A patch of greasy side chains bordered by charges poses two problems for a binder: it must cover the nonpolar surface closely, and it must bring compatible groups to the rim. This site on a bacterial cupin was such a patch, with phenylalanine, leucine, valine and isoleucine on β-strands beside arginines and acidic residues. The binder was a nanobody (VHH). Nothing here was measured; all structures and outcomes were predicted.

Target sequence: MRATKKSGTAAEEEWPDRLDALVAAPKHHRRLFENDRVRVLDTRIAPGDTVPVHTHRWPAVHQIVSWSDFVRRDAASRVTADTRGRPAPASLPAVMGGEPLPPHPLENVGAAGLHVISLEQKNPAGW

Starting nanobody: QVQLQESGGGLVQAGGSLRLSCAASGQTFGRGVMGWFRQAPGKEREFVALIVLSVGLTYYADSVQGRFTISRDNAETTVYLQMNSLKPEDTAVYYCAAPQPDEDRPGGLKEYWGQGTQVTVSS

In silico complex, binder last:
């Protein structure tokens, strides 16, 4: 498995707006709030469903409401995460931070819905 | 239709506390986001705090972090803003807001606002 893109501090121009989660994957992402500092997303992925290639350009705090195993790939279709065979979160809702995500599809390979509330921080001073 | 009613504003001395309430009716409660905004005379309305109703996740403007707390009471459909260690620069009209997904524009937001409640912090 090889990562072909480094994006830890990626600028907004590295990922086109057409790949934003709300544009490229509107069936799976709903905007709950947005201003110049934050965006709140409600993400829902049914069992067996695949989210088309999209990005999340800002770091976020994620609250996992419902867990299911998933497979994430990069733009070249290489697996970058596969949660099968690892323990599910010990309790729900689970809270975790996340780095910006470069272009990726994501497949719910489990039997339950994957439901995540994300607070994306556009200027995360004072995390 | 969403209707929001703020209460709890008033005059308080610096260092004091106030608790604002926002009573919500309609389809927003229990889902989505509610928040507090404020507008001082001659300034643009600015964000203060939000809460994601389904999970209780909160976020605060830097200027109020550590002094203000947003909370909810699902049984009474009410959101609160506890304001401690108040400063004269906190003087503003405080508005409750409930952004909702815009059914006519995918990915868009429709914002519902209360009428505002005045908070005045004297030095």

Numbering runs sequentially along each chain and follows no antibody scheme. At the start, binder Val33, Phe37, Phe47, Leu50 and Leu109 surrounded target Phe33. In the binder's CDR2 loop, Val55 met target Gln63 and Ile117, and Tyr59 lay against target Val38 and Leu119. Each variant was made from, and compared with, the best design so far, called the parent sequence.

The Y59D/L109I variant's affinity was estimated to be far lower than that of the parent sequence. No reliable binding geometry emerged. Aspartate probably suited the nonpolar surface beneath binder Tyr59 poorly, but isoleucine also reshaped the CDR3 side chain that had met target Arg31, Leu32 and Phe33, so either replacement could have contributed.

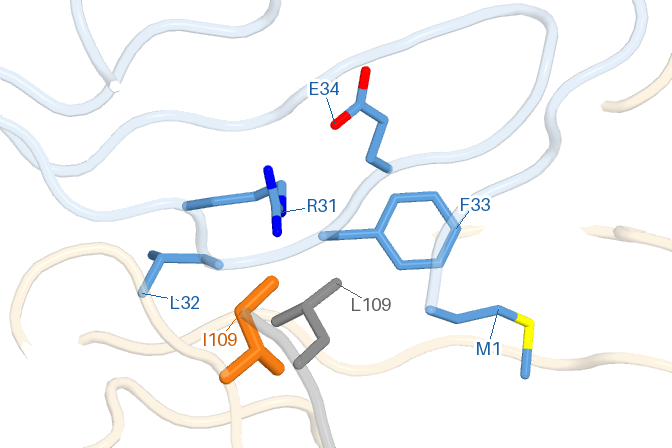
Binder L109I is shown near target Arg31, Leu32, Phe33 and Glu34, with the old side chain gray, the new one orange and target residues blue. The close-ups each come from a single predicted structure, whose polar contacts are dashed; a bond that most other predictions lack is treated as absent in the text.

Predicted affinity after P101N stood far below that of the parent sequence. Binder Pro101, in CDR3, had rested against target Arg30, and the variant could not be placed with confidence. Proline offers a nonpolar ring and restricts the backbone, and this binding arrangement may have depended on either property.

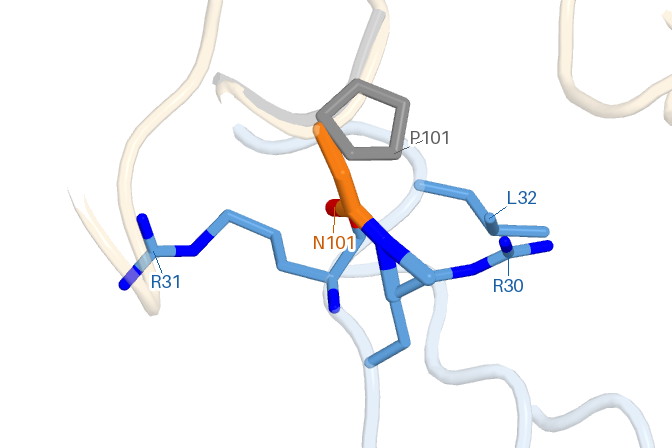
Binder P101N is shown with target Arg30, Arg31 and Leu32.

Introducing R31E/G108D increased the binder's predicted affinity, and this variant became the parent sequence. In CDR1, binder Arg31 had sat near the like charge of target Arg44, whereas Glu31 formed a salt bridge with it. Binder position 108, in CDR3, only grazed target Arg31 before and after, and binder Leu57 gained contact with target Leu119. Turning repulsion into attraction was the likeliest explanation, although the replacements were not separated.

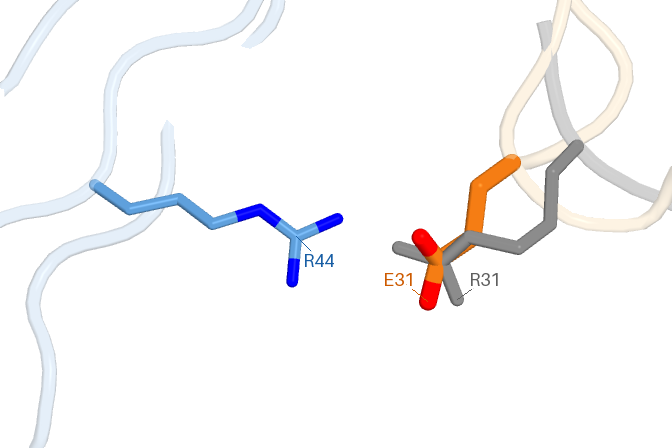
Binder R31E is shown with target Arg44.

The L50R/Y59R variant's affinity was estimated to be much lower than the parent's. These CDR2 positions had covered target Phe33, Val38 and Leu119, and the variant yielded no dependable complex. Burying two charged groups against nonpolar side chains would probably cost hydration with little in return.

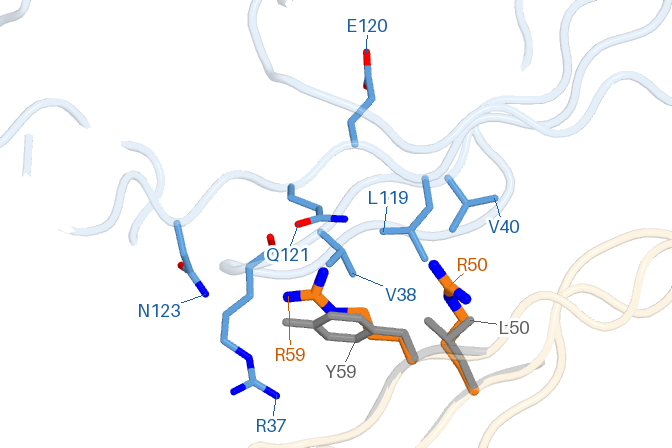
Binder Y59R and L50R, laid onto the earlier design's pose, are shown near target Arg37, Val38, Val40 and Leu119.

Computed affinity after L57I/P101T stood far below the parent's. At binder position 57, in CDR2, isoleucine kept the contact with target Gln63 but exchanged target Leu119 for Ile117. Binder Thr101 still met target Arg30 but lacked proline's contact with target Leu32. Either lost hydrophobic contact could have mattered, though these modest changes hardly explained so large a drop.

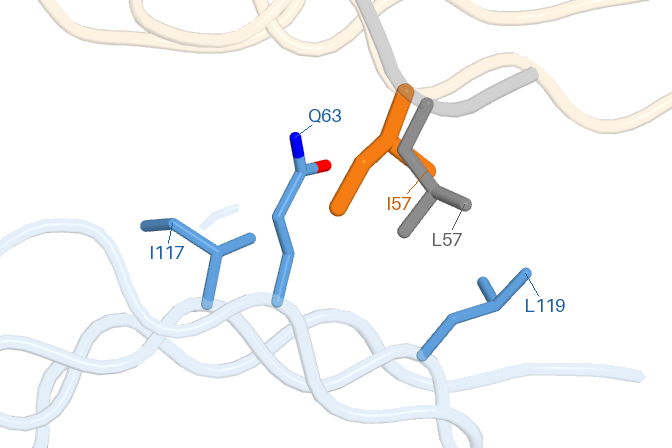
Binder L57I is shown with target Gln63, Ile117 and Leu119.

Introducing Y59V/P101T sharply decreased the predicted affinity. The variant's position on the target was uncertain. Valine was probably too short to replace the tyrosine ring over target Val38 and Leu119, and the binder also gave up the proline that had met target Arg30 and Leu32.

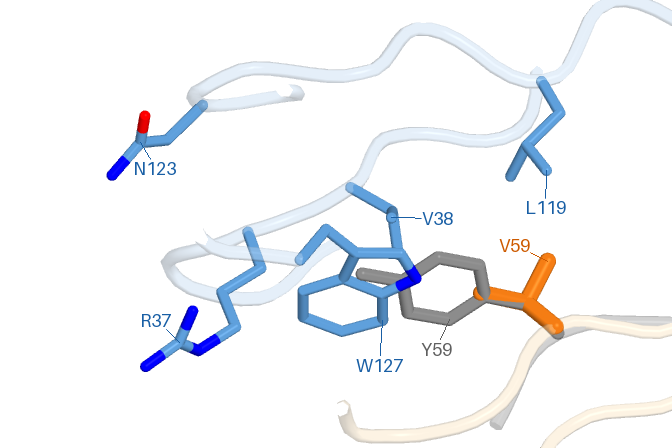
Binder Y59V is shown near target Arg37, Val38, Leu119 and Trp127.

The L50W/S54G/L57F variant's affinity was estimated to be far lower than that of the parent sequence. No trustworthy arrangement was found. Larger rings may have crowded the places where the two CDR2 leucines had met target Phe33, Gln63 and Leu119. Binder Ser54 had only brushed target Ile117, but glycine could have loosened the loop.

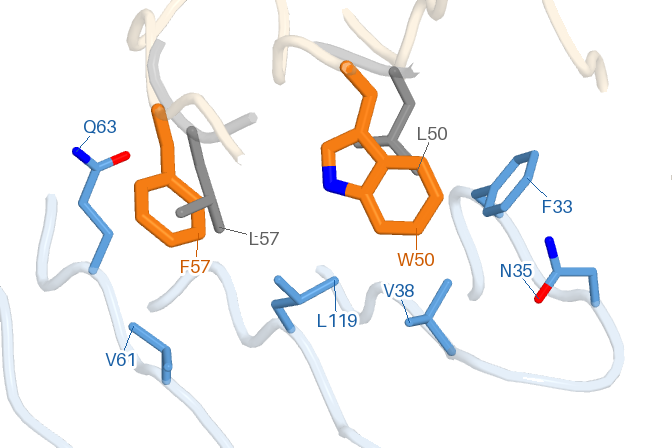
Binder L57F and L50W are shown near target Phe33, Val38, Gln63 and Leu119.

Modelled affinity after L50I/Y59L stood far below the parent's. Binder Ile50 still touched target Phe33, and binder Leu59 still touched target Val38 and Leu119, so the contact partners did not explain the loss. Shape may have counted here: isoleucine branches closer to the backbone than leucine, and leucine lacks tyrosine's flat face and hydroxyl.

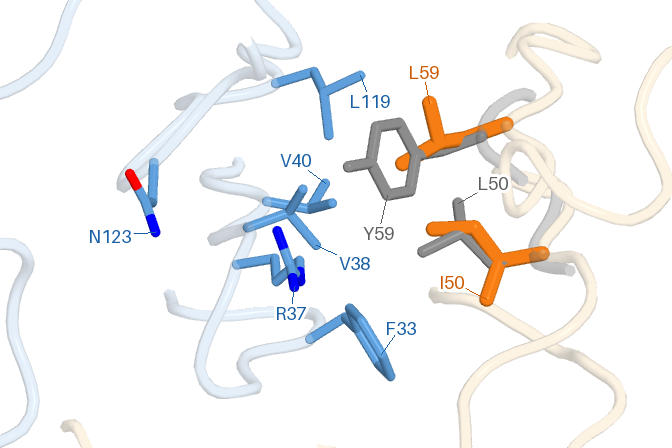
Binder Y59L and L50I are shown near target Phe33, Val38, Val40 and Leu119.

Introducing V33W/V52I/L109E greatly decreased the expected affinity. In CDR1, Trp33 kept valine's contact with target Phe33 but traded packing against target Leu32 for a hydrogen bond to its backbone. Binder position 52, in CDR2, switched from target Ile117 to Val40. Binder Glu109 merely skimmed target Arg31, where leucine had covered target residues 31 to 33, and binder Pro99 lost target Phe33. The lost nonpolar packing probably outweighed the new bond.

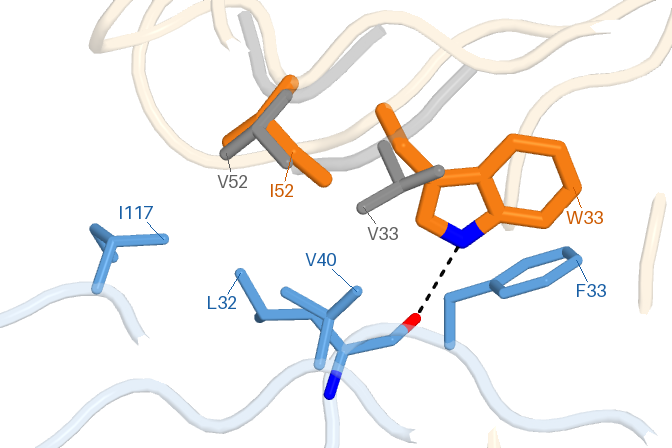
Binder V33W and V52I are shown with target Leu32, Phe33, Val40 and Ile117.

The E31I variant's affinity was estimated to be much lower than the parent's. The salt bridge to target Arg44 disappeared, and isoleucine found no lasting partner. This single replacement isolated the value of binder Glu31 and supported the electrostatic reading of the earlier gain.

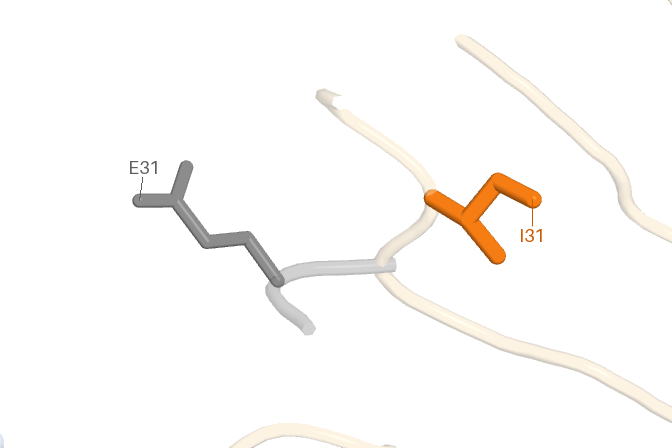
Binder E31I is shown with the old binder laid onto the new pose and no target residue close enough to draw.

Predicted affinity after V33W/T58F/Y59V stood far below that of the parent sequence. The complex was too uncertain to assign new contacts. The binder gained bulk at position 33, beside target Leu32 and Phe33, and at CDR2 position 58, which had scarcely reached target Leu119, while losing the Tyr59 ring. Crowding and a gap were both plausible.

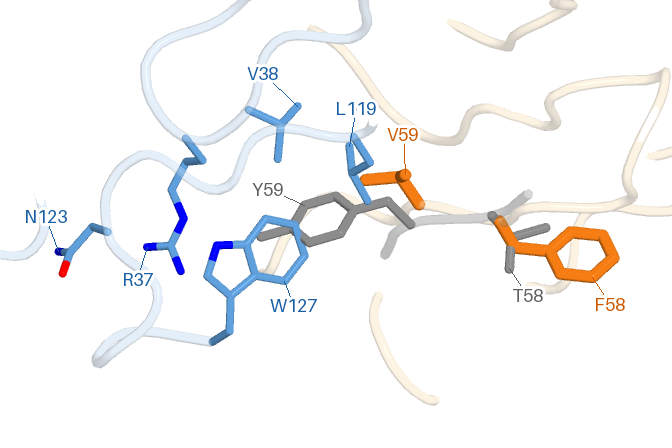
Binder Y59V and T58F are shown near target Arg37, Val38, Leu119 and Trp127.

Introducing L50G/S54G/Y59H steeply decreased the computed affinity. The variant had no well-defined placement. Glycine removed the binder Leu50 side chain from target Phe33, and histidine offered target Val38 and Leu119 a smaller, more polar ring. Two new glycines may also have made CDR2 costlier to order.

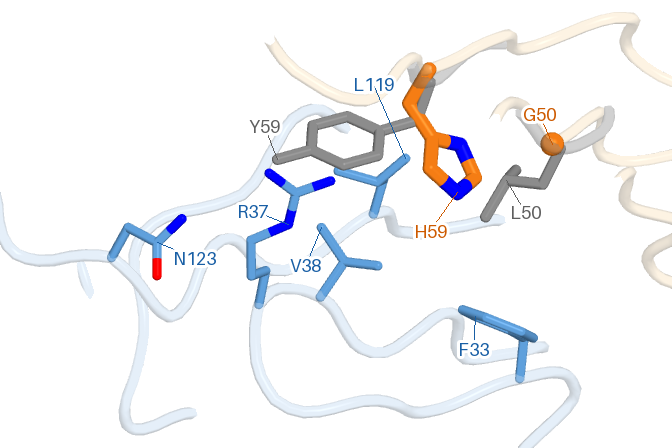
Binder Y59H and L50G, laid onto the earlier design's pose, are shown near target Phe33, Val38 and Leu119.

The P99N variant's affinity was estimated to be higher than the parent's, and the replacement was carried forward. In CDR3, Pro99 had leaned on target Phe33, whereas Asn99 hydrogen-bonded to the backbone of target Leu32. An amide can satisfy exposed backbone groups on a strand, which apparently compensated for packing lost between binder Val52 and target Ile117, and between binder Leu109 and target Phe33.

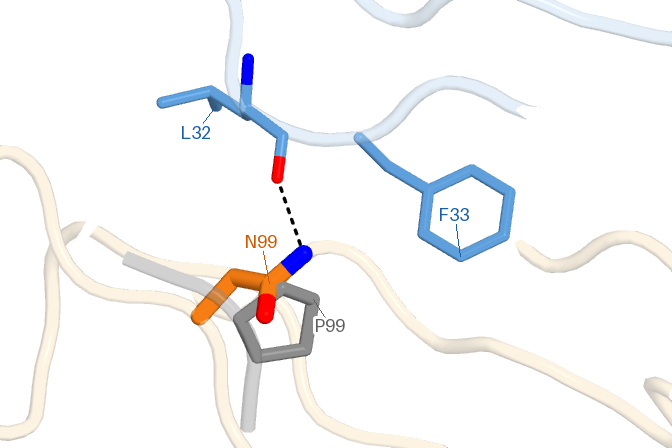
Binder P99N is shown with target Leu32 and Phe33.

Expected affinity after V52W/V55L/L109E stood far below that of the new parent sequence. No convincing complex emerged. Binder Val52 had lightly touched target Leu32, Val40 and Ile117, and binder Val55 had fitted against target Gln63 and Ile117, so enlarging both may have overfilled the space. Glutamate also put a charge where binder Leu109 had met target Leu32.

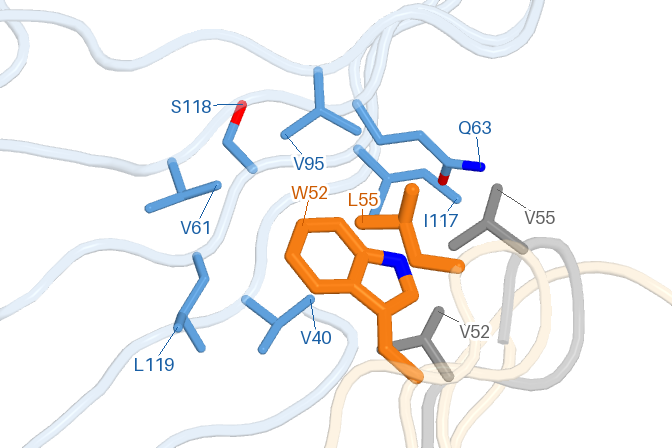
Binder V52W and V55L are shown near target Val40, Gln63, Ile117 and Leu119.

Introducing V33Y/S54F/Y59I greatly decreased the modelled affinity. The binding geometry was unresolved. Rings replaced small binder residues near target Leu32, Phe33 and Ile117, while the ring over target Val38 and Leu119 was removed. This redistribution of bulk probably spoiled the fit.

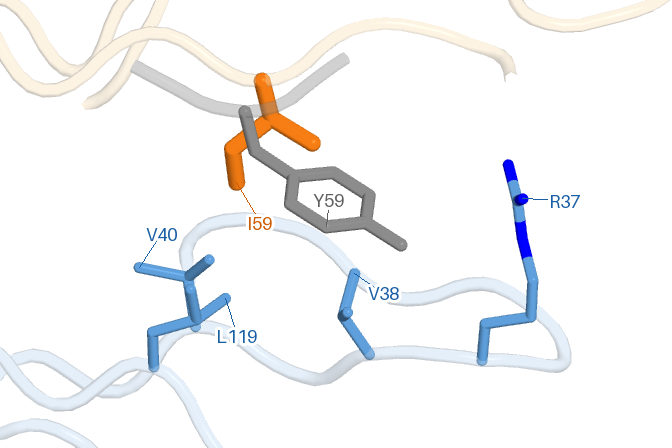
Binder Y59I is shown with target Arg37, Val38, Val40 and Leu119.

The L57G/L109V variant's affinity was estimated to be far lower than the parent's. Its contacts could not be established. Binder Leu57 had reached target Gln63 and Leu119, and binder Leu109 had reached target Leu32. Removing one side chain and shortening the other probably left nonpolar surface uncovered.

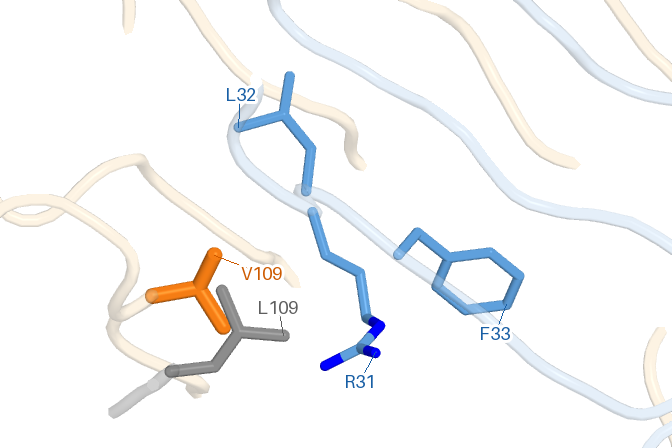
Binder L109V is shown with target Arg31, Leu32 and Phe33.

Predicted affinity after G32K/L57I/P106G stood above the parent's, and all three replacements were kept. Binder Ile57 retained target Gln63 and exchanged target Leu119 for Val65 and Pro93. Binder positions 32 (CDR1) and 106 (CDR3) made no persistent contact before or after. The nanobody also shifted: its framework Phe37 gained target Asn35 and Val38, and its Glu44 gained target Arg37, while its Phe47 and Leu50 left target Phe33 and its Val55 left target Gln63. L57I had earlier accompanied a large loss, so the gain may have reflected the new seating, and no one replacement could be credited.

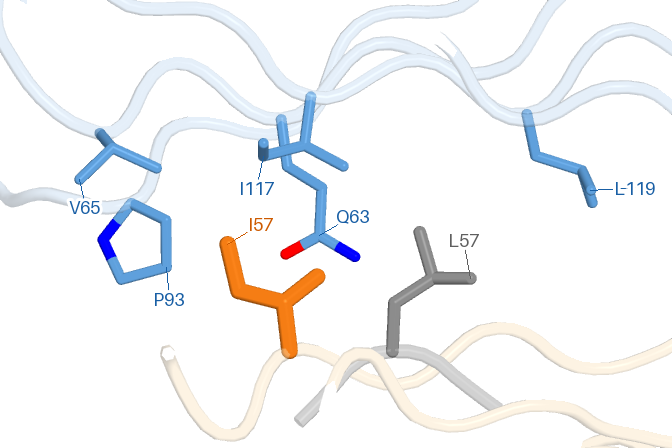
Binder L57I is shown with target Gln63, Val65, Pro93, Ile117 and Leu119.

Introducing S54D/P101N left the predicted affinity essentially unchanged, and the parent sequence was retained. Binder position 54 had no stable partner either way, binder Asn101 just brushed target Arg31, and binder Lys32 gained contact with target Leu32. P101N had been very costly when the proline touched target Arg30. In this parent the proline had no steady contact to lose, which may explain the tolerance.

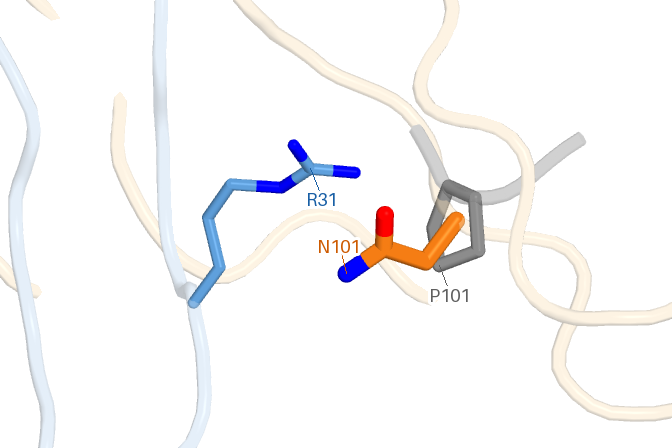
Binder P101N is shown with target Arg31.

The best design overall carried R31E/G32K/L57I/P99N/P106G/G108D, and its predicted affinity was far above that of the starting nanobody.

Final sequence: QVQLQESGGGLVQAGGSLRLSCAASGQTFGEKVMGWFRQAPGKEREFVALIVLSVGITYYADSVQGRFTISRDNAETTVYLQMNSLKPEDTAVYYCAANQPDEDRGGDLKEYWGQGTQVTVSS

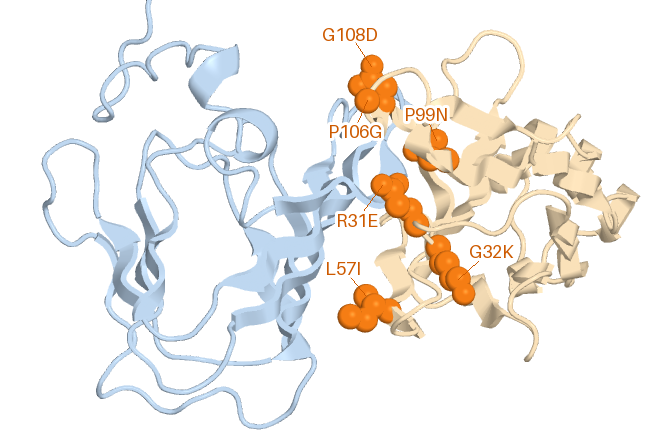
The whole final complex is shown with the target pale blue, the binder pale orange and the side chains that differ from the start as orange spheres.

In its confidently modelled interface, binder Val33, Phe37, Asn99 and Leu109 surrounded target Phe33, and the Asn99 hydrogen bond now went to the backbone of target Glu34. Binder Phe47 and Leu50 together covered target Val38, Val40 and Leu119. Binder Tyr59 lay across target Val61, Gln63, Ile117 and Leu119 and hydrogen-bonded to the Ile117 backbone, while the backbone of binder Thr58 bonded to target Gln63. At the rim, binder Glu44 and Arg45 formed salt bridges with target Arg37 and Asp36, respectively.

Against this target, the predictions favored a closely fitted nonpolar center on the binder: a small valine at 33, leucines at 50 and 109, framework phenylalanines at 37 and 47, a branched aliphatic residue at 57 and tyrosine at 59. Around it they favored an amide at 99 able to reach the target backbone, and complementary charges at 44 and 45. Glutamate was preferred at binder position 31, although its salt bridge was not among the final contacts. The changes to avoid were charge or shrinkage in the nonpolar center, large rings at binder positions 33, 50 and 52, and loss of Tyr59, with the caution that all were tried only alongside other replacements. Binder Pro101 appeared worth keeping for as long as it rested on the target.